Fitting an antibody to a charged patch on a LytTR family regulator

How can an antibody grip a surface where acidic, basic and nonpolar side chains sit close together? Charged groups give up water when buried and need suitable partners, while nonpolar groups need a matching shape. This is the problem posed by a patch of strands and loops on the target, a LytTR family transcriptional regulator from Alphaproteobacteria.

Target sequence: MAPRPKFLDRLPPRLYGAALYAVEAQDHYLQVYTSRGTDLILLRMSDAIDELGGIEGARVHRSWWIARSAIVKSIKTNGKAMLTLSGDLEVPVSRSYVRALRELGWI

Starting antibody Fv: VH: EVQLVESGGGLVQPGGSLRLSCAASGFTIRSYYMHWVRQSPGKGLEWVARIDIKLGVTRYADSVKGRFTISADTSKNTAYLQMNSLRAEDTAIYYCSRSSYNYFGALDYWGQGTLVTVSS VL: DIQMTQSPILLSASVGDRVTITCRASQDIEFNLAWYQQRTNGSPRLLIYSADLLESGVPSRFSGSRSGTDFTLTISSLQPEDEADYYCQQTYLSPRTFGAGTKVEIK

Folding the sequences together gives this model.
């Protein structure tokens, strides 16, 4: 069993126990999406990815990291992809990440 | 104050077209998902369409796919529903609404609605 | 498509009564469920989001709960102004389907 990801310690108590769905970069902040709400955290995406070790997930766009368990469906268009996550959340997959996700069998 | 005002409803014959408008104030539509929901005596509330304005992604109910188009003009802060090939079963009050993930996709503000009647 | 089965269709109760309305989803939708109130000649109004979170400005006598795919809206002490139609809606995936509605009337 992997250690608890450090990233989860940054969440407020109202999100304890929630499933992490995605992290979206917004300038100097990260918007965090969970099964029980969202939060805005002052952190760089590169640092967040280091702390997200232990959750099965991947970067899918320069602005997005997503959890594997949150993917409900995918649609491919013009060499890109669009993911629908739990809660009807739409996440773009850039061309450079499509191959990696395909190799993982996630799309 | 958040407001959504629908307009463009009216009486139209089967096979006709209408364009509905939803003028938003008190918020910027680019930051939200915009929706159309309709209500009829026989069917209750029925979700019709959604647009993610940032991504340009649209979604439709099966009953309207290929006939209706949702769109938005961020410079006018207005969403639209172009309705083509109208049928009697499209008769309803059409509401505009918004959502964001902060409310888990719930429709937190609704307009007053605009009536569309499709009858020969 | 996800079907939302709402019951009862009609509920007649007295002021002060505890009122319960249920919705069942045809599949797991996690906590992605909203409740709306619609008074005669009015537009729908959001009451509850994420199954059990109370919208701002909604009286505390309203509450929501989830047990698996069964969701409940409760009015702890019915007031005259609560006479309305009530709808659930799943927000898990498009199409964002609604329940058929429950009319609550005062005896």
């Amino acid at each position: 069993m992997a250690p608890r990801p450090k990233f989860l310690d940054r969440l407020p108590p109202r999100l304890y126990g929630a499933a992490l769905y995605a992290v979206e970069a917004q300038d100097h902040y990260l918007q965090v999406y969970t099964s029980r709400g969202t939060d805005l955290i002052l952190l760089r995406m590169s640092d967040a990815i280091d702390e997200l070790g232990g959750i099965e997930g991947a970067r899918v766009h320069r602005s997005w990291w997503i959890a594997r368990s949150a993917i409900v469906k995918s649609i491919k268009t013009n060499g890109k992809a669009m993911l629908t996550l739990s809660g009807d959340l739409e996440v773009p997959v850039s061309r450079s990440y499509v191959r990696a996700l395909r190799e993982l069998g996630w799309i | 104050e958040v407001q959504l005002v629908e307009s463009g409803g009216g009486l139209v014959q089967p096979g006709g077209s209408l364009r509905l408008s939803c003028a938003a104030s008190g918020f910027t539509i680019r930051s939200y998902y915009m929706h159309w929901v309709r209500q009829s005596p026989g069917k209750g509330l029925e979700w019709v369409a959604r647009i993610d304005i940032k991504l340009g992604v649209t979604r439709y109910a099966d009953s309207v796919k290929g006939r209706f188009t949702i769109s938005a003009d961020t410079s006018k802060n207005t969403a639209y529903l172009q309705m083509n090939s109208l049928r009697a079963e499209d008769t309803a009050i059409y509401y505009c609404s918004r959502s964001s993930y902060n409310y888990f996709g719930a429709l937190d503000y609704w307009g007053q609605g605009t009536l569309v009647t499709v009858s020969s | 498509d996800i079907q939302m089965t709402q019951s009862p269709i009609l509920l007649s109760a007295s002021v002060g009564d505890r009122v319960t309305i249920t919705c069942r989803a045809s599949q797991d939708i996690e906590f992605n469920l909203a409740w709306y109130q619609q008074r005669t000649n009015g537009s729908p109004r959001l009451l509850i989001y994420s199954a059990d979170l109370l919208e701002s400005g909604v009286p505390s006598r309203f509450s929501g709960s989830r047990s698996g795919t069964d969701f409940t809206l409760t009015i702890s002490s019915l007031q005259p102004e609560d006479e309305a139609d009530y709808y659930c809606q799943q927000t898990y995936l498009s199409p964002r389907t609604f329940g058929a509605g429950t009319k609550v009337e005062i005896k």

Nothing here is measured in a laboratory: all structures and effects on binding are computed. Antibody residues carry H: for the heavy chain or L: for the light chain, target residues have no prefix, and numbering is sequential along each chain.

At the start, H:Arg50, H:Arg59 and L:Arg96 meet the target's acidic pair, Asp88 and Glu90. The third heavy-chain binding loop, CDR-H3, lies against the stretch from Tyr33 to Thr38, and L:Asp52 pairs with Arg36. Each step makes a substitution in the best design so far and is judged against that design.

Step 1. What does H:R50Y do in CDR-H2?

Prediction: The modelled interface deteriorates, so arginine stays. H:Arg50 forms salt bridges with Asp88 and Glu90 and a hydrogen bond to the Asp88 backbone. Tyrosine hydrogen-bonds to both acids and rests against Asp88, but a neutral hydroxyl probably cannot replace a positive charge here.

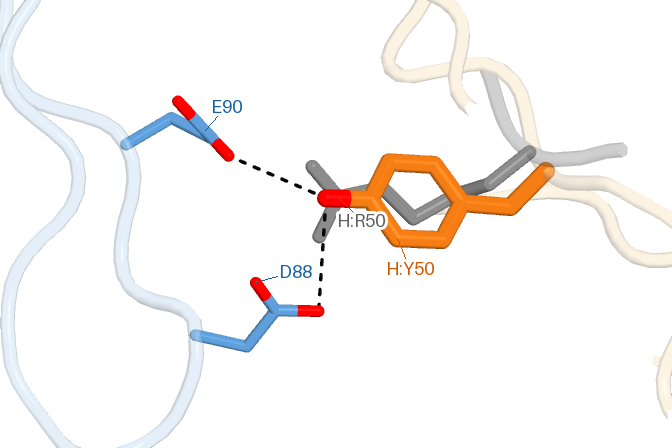
H:R50Y beside Asp88 and Glu90, with the old side chain gray, the new one orange and target residues blue. The close-ups each come from a single predicted structure, whose polar contacts are dashed; the text counts only contacts that most of the models share.

Step 2. How does a larger ring in CDR-H3, H:Y101W, fare?

Prediction: Expected affinity is about the same, and tyrosine stays. Both rings lie against Tyr21, Tyr33, Thr38, Gly87 and Leu89. Tryptophan adds packing with Thr34 and hydrogen-bonds to the backbone of Gly87 instead of Thr34, apparently an even trade.

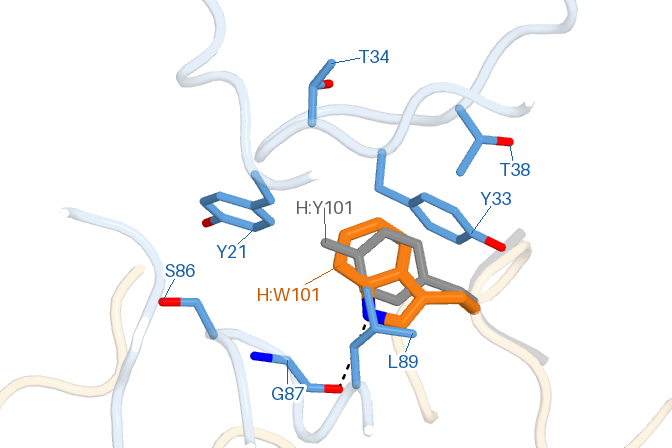
H:Y101W among Tyr21, Tyr33, Thr34, Thr38, Gly87 and Leu89.

Step 3. What about H:N102T, next along the loop?

Prediction: Modelled binding hardly changes, and asparagine remains. H:Asn102 hydrogen-bonds to Thr38, which threonine only grazes. That bond may be worth little more than the bonds to water it replaces.

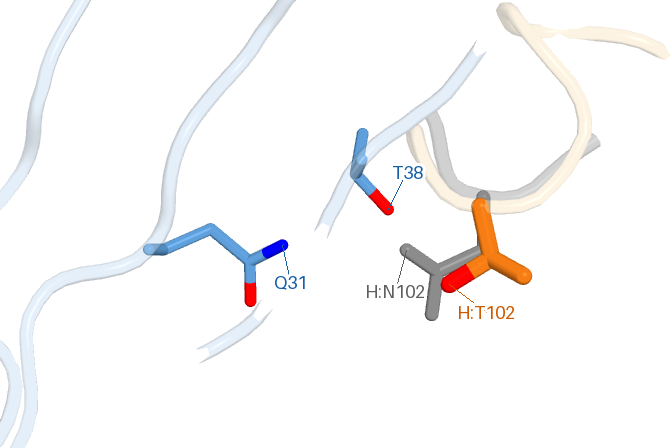
H:N102T near Gln31 and Thr38.

Step 4. What happens when H:L55M puts a more flexible side chain in CDR-H2?

Prediction: The complex is predicted to be about as stable, and leucine is retained. H:Leu55 touches Met82, Glu90 and Pro92, whereas methionine keeps only Pro92. H:Tyr101 also loses its bond to the Thr34 backbone. The contacts do not explain why these losses are tolerated.

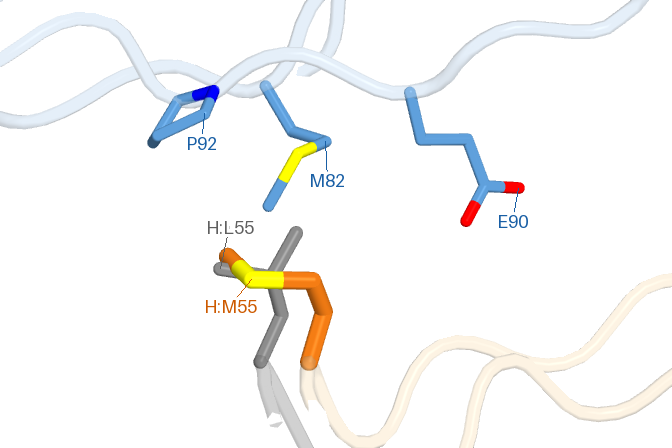
H:L55M beside Met82, Glu90 and Pro92.

Step 5. What follows from reversing a CDR-H2 charge with H:R59D?

Prediction: Little change in affinity is expected, so arginine stays. The salt bridge to Glu90 disappears, as do backbone hydrogen bonds from L:Tyr92 and L:Ser94 to Asp88. New bonds from L:Asn32 to Ser86 and the Gly87 backbone may compensate. This arginine appears more dispensable than H:Arg50.

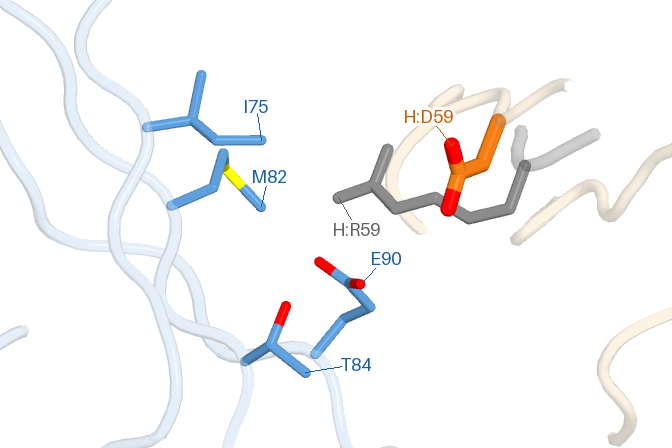
H:R59D with Ile75, Met82, Thr84 and Glu90.

Step 6. How does CDR-L2 respond to L:S50Y?

Prediction: The substitution is predicted to destabilize the complex severely and is dropped. L:Ser50 only brushes Ser35 and Arg36. With tyrosine, the antibody cannot be placed reliably on the target, so a lack of room for the ring is only a guess.

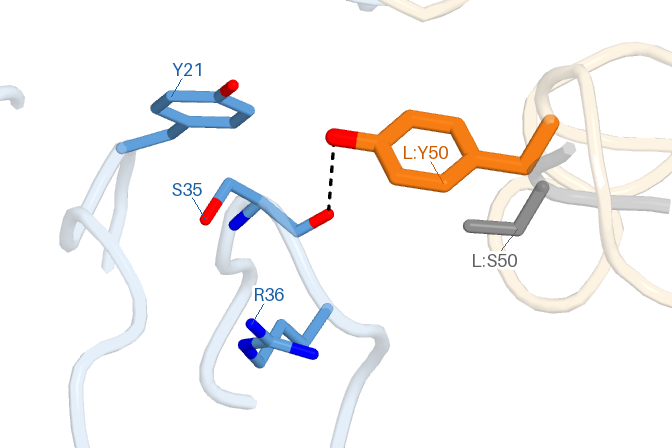
L:S50Y near Tyr21, Ser35 and Arg36.

Step 7. Does adding a hydroxyl in CDR-L1, with L:F31Y, matter?

Prediction: The modelled interface holds level, and phenylalanine remains. Either ring leans on Arg36, and the hydroxyl finds no steady partner on the target.

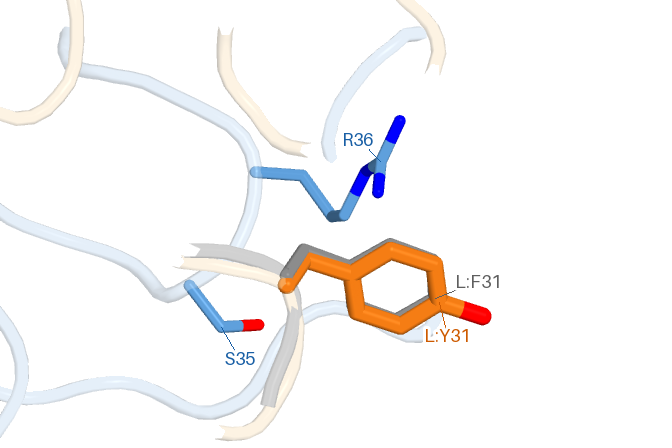
L:F31Y beside Ser35 and Arg36.

Step 8. What comes of removing a CDR-H2 charge with H:D52N?

Prediction: This is expected to enhance affinity, and it is carried forward. H:Asp52 sits at the edge of contact with Glu90, whereas asparagine hydrogen-bonds to it. The likely reason is that an amide of nearly the same size removes repulsion between the acids and supplies a hydrogen-bond donor.

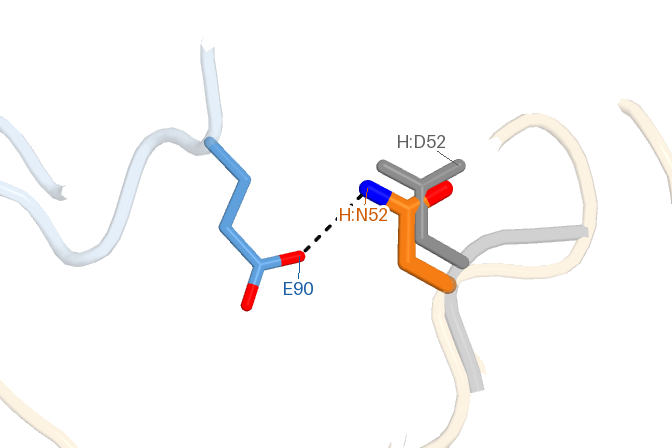
H:D52N beside Glu90.

Step 9. What if H:Y101T takes this ring out of CDR-H3?

Prediction: Computed binding is much the same, and tyrosine stays. Threonine keeps the contact with Tyr33 but gives up Tyr21, Thr38 and the bond to the Thr34 backbone. Hydrogen bonds from H:Arg50 to the Asp88 backbone and from L:Tyr92 to Ser86 also go. The contacts leave this tolerance unexplained.

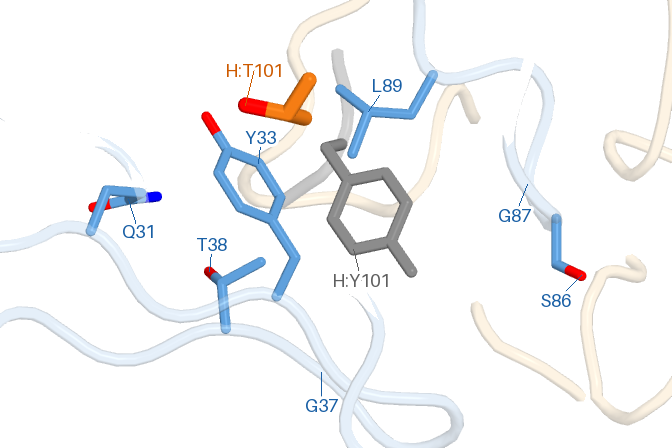
H:Y101T near Tyr33, Thr38, Gly87 and Leu89.

Step 10. And if H:F104V takes a different ring out of that loop?

Prediction: Valine is predicted to stabilize the complex and joins the best design so far. It keeps phenylalanine's contact with Arg36 but loses Gly37. Hydrogen bonds appear from H:Tyr33 to the Glu90 backbone, H:Tyr101 to the Ser86 backbone and L:Glu30 to Ser86, while L:Tyr92 loses its bond to Ser86. The smaller side chain may let neighboring loops settle more favorably.

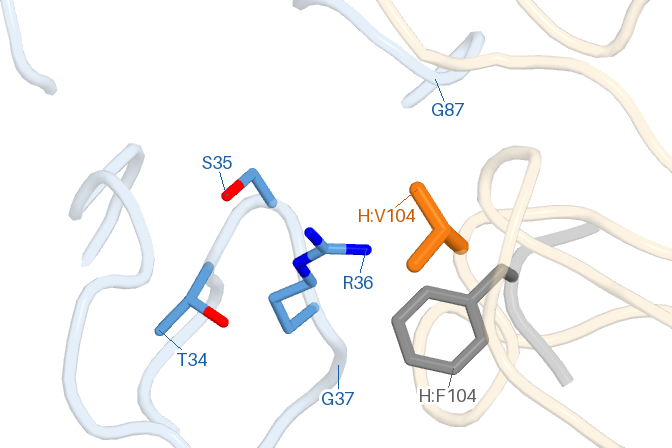
H:F104V beside Ser35, Arg36 and Gly37.

Step 11. What is the effect of L:Y92L in CDR-L3?

Prediction: No real shift in affinity is expected, and tyrosine is retained. Leucine preserves the packing against Val72 and Ser86 and the backbone-to-backbone hydrogen bond with Asp88, so neither seems to need an aromatic ring.

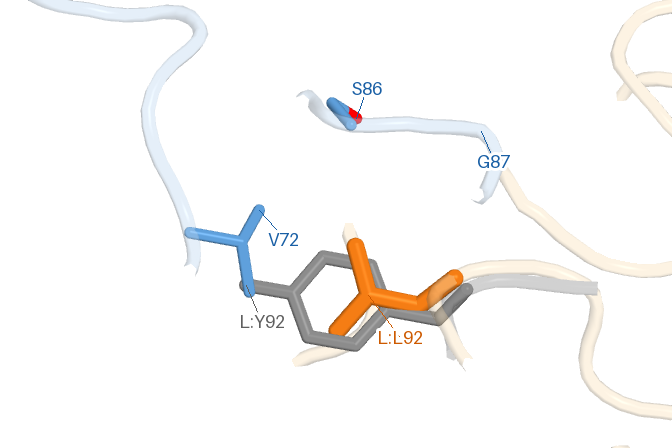
L:Y92L with Val72, Ser86 and Gly87.

Step 12. How does an acid in CDR-H1, H:Y33E, fare?

Prediction: Modelled stability is roughly unchanged, so tyrosine stays. Glutamate loses the bond to the Glu90 backbone and makes no lasting target contact, and H:Asn52 lets go of Glu90 too. H:Tyr101 leaves Thr38 but gains a bond to the Asp88 backbone, perhaps offsetting some of the loss.

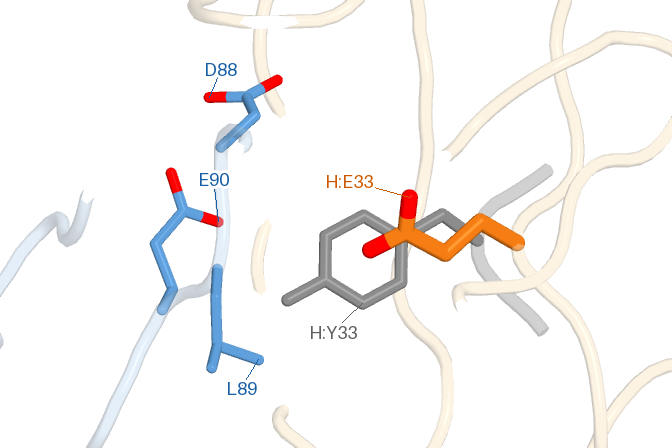
H:Y33E near Asp88, Leu89 and Glu90.

Step 13. What about a nonpolar residue there, H:Y33I?

Prediction: Binding is again predicted to be similar, and the substitution is set aside. Isoleucine also forfeits the bond to the Glu90 backbone without finding a steady contact. Together, these variants suggest that the bond contributes little.

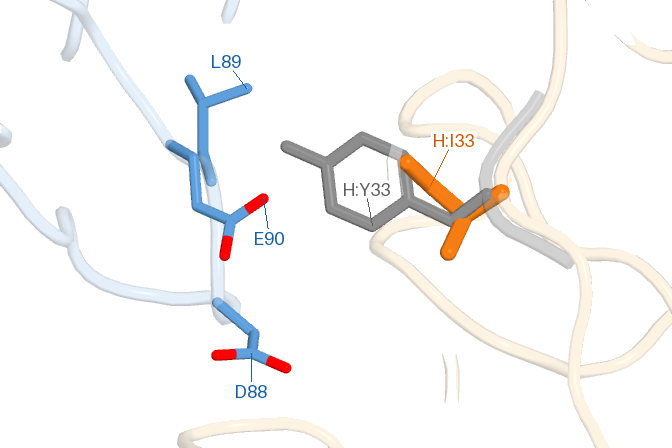
H:Y33I near Asp88, Leu89 and Glu90.

Step 14. What does a polar side chain, L:L93N, do in CDR-L3?

Prediction: The modelled interface fares about equally, and leucine is kept. L:Leu93 lies against Val72, Lys73 and Thr84, while asparagine holds only Val72. The lost packing carries no evident cost.

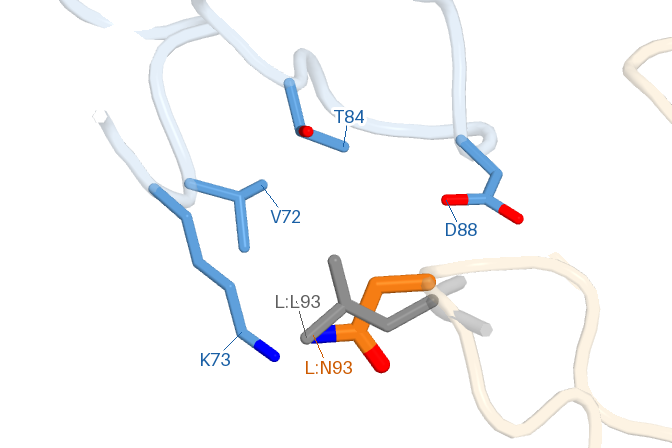
L:L93N with Val72, Lys73, Thr84 and Asp88.

Step 15. What happens when H:G105H adds a side chain to CDR-H3?

Prediction: Histidine is predicted to impair binding, so glycine stays. Glycine skims Gly87, and histidine adds only glancing contacts with Tyr33, Thr34 and Thr38. H:Arg50 loses its bond to the Asp88 backbone, and H:Tyr101 loses Thr38 and the Ser86 backbone. New bonds from H:Tyr33 to the acidic pair and a salt bridge from H:Lys54 to Glu24 apparently fall short of compensating. The added bulk may displace the loops.

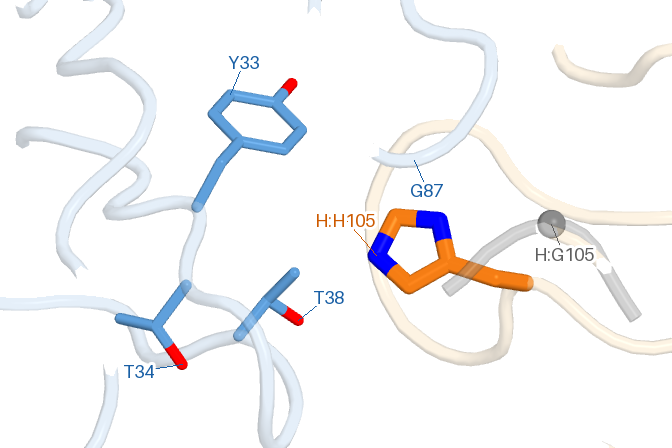
H:G105H among Tyr33, Thr34, Thr38 and Gly87.

Step 16. How does H:Y101W behave now that H:Asn52 and H:Val104 are present?

Prediction: Expected affinity stays level, and tyrosine remains. Tryptophan covers the same target residues but lacks the bond to the Ser86 backbone, and H:Tyr33, H:Asn102 and L:Asn32 lose hydrogen bonds as well. With threonine also tolerated earlier, size does not seem decisive here.

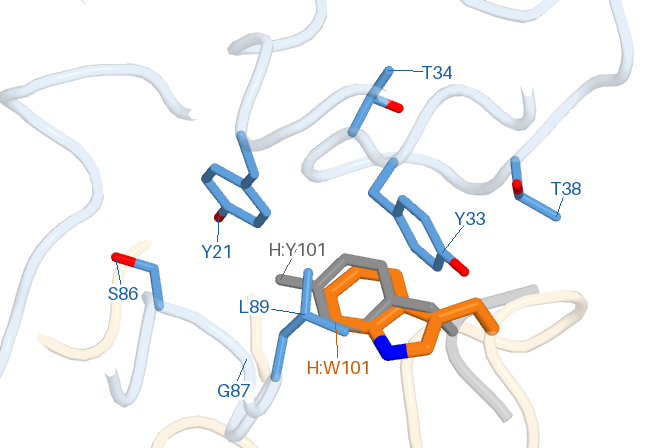
H:Y101W among Tyr21, Tyr33, Thr38, Ser86, Gly87 and Leu89.

Step 17. What follows from L:T91Y in CDR-L3?

Prediction: This is expected to reduce affinity, and threonine stays. Both residues make only marginal contact with Gly87 and Asp88. H:Lys54 gains a salt bridge to Glu24 and H:Val104 reaches Gly37, but H:Arg50 and H:Tyr101 suffer the same losses as in step 15. The ring may act indirectly, by shifting its neighbors.

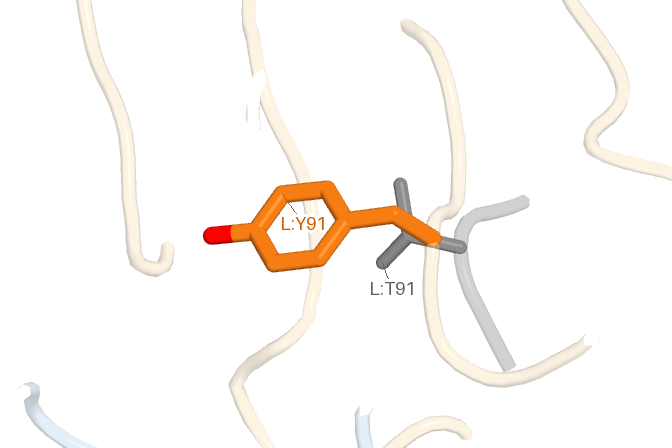
L:T91Y, with no target residue close enough to be drawn.

Step 18. What does moving a side-chain branch, with L:L93I, do in CDR-L3?

Prediction: The modelled interface improves, and isoleucine is adopted. It meets Val72, Lys73 and Thr84 just as leucine does, so the contacts alone do not explain the gain. Since asparagine roughly matches leucine, shape may matter more than hydrophobicity.

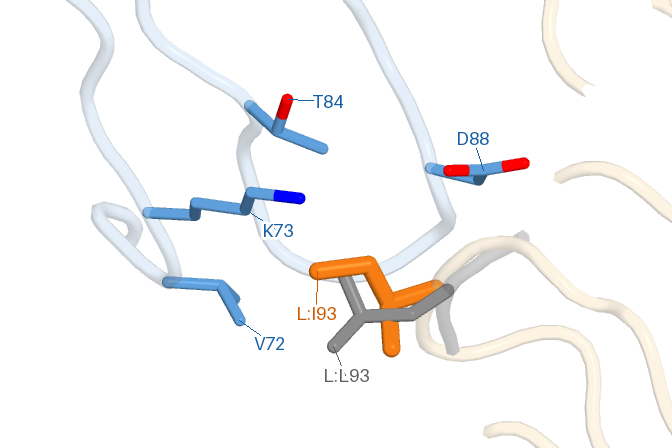
L:L93I with Val72, Lys73, Thr84 and Asp88.

The best design overall combines H:D52N, H:F104V and L:L93I. Together they are predicted to improve binding greatly over the start, and the interface is modelled with confidence.

Final design: VH: EVQLVESGGGLVQPGGSLRLSCAASGFTIRSYYMHWVRQSPGKGLEWVARINIKLGVTRYADSVKGRFTISADTSKNTAYLQMNSLRAEDTAIYYCSRSSYNYVGALDYWGQGTLVTVSS VL: DIQMTQSPILLSASVGDRVTITCRASQDIEFNLAWYQQRTNGSPRLLIYSADLLESGVPSRFSGSRSGTDFTLTISSLQPEDEADYYCQQTYISPRTFGAGTKVEIK

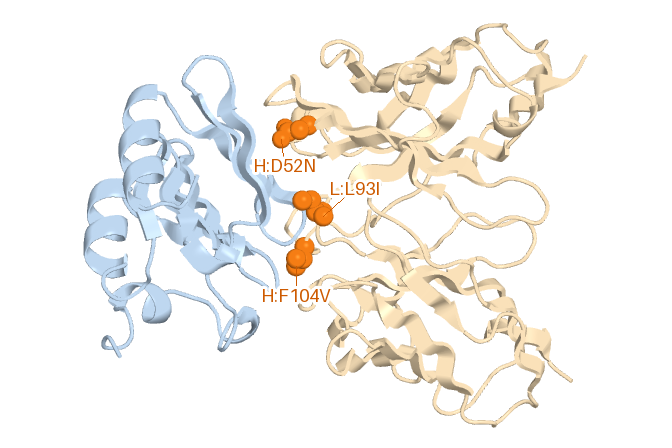
The final complex, with the target pale blue, the antibody pale orange and the side chains that differ from the start as orange spheres.

What, then, does this target want? The predictions favor positive charge and hydrogen-bond donors facing Asp88 and Glu90: arginine at H:50, and asparagine over aspartate at H:52. L:Arg96, L:Ser94 and the backbone of L:Tyr92 also hold Asp88, and L:Asp52 pairs with Arg36, although no step isolates the worth of these contacts. For packing, the predictions favor side chains branched close to the backbone, with valine at H:104 against Arg36 and isoleucine at L:93 against Val72, Lys73 and Thr84.

Positions H:33, H:55, H:59, H:101, H:102, L:31 and L:92 touch the target yet tolerate the alternatives tried. The changes to avoid, by these predictions, are trading the charge of H:Arg50 for tyrosine and putting large rings in place of L:Ser50, L:Thr91 or H:Gly105. A small residue with little target contact does not necessarily mark a space to fill.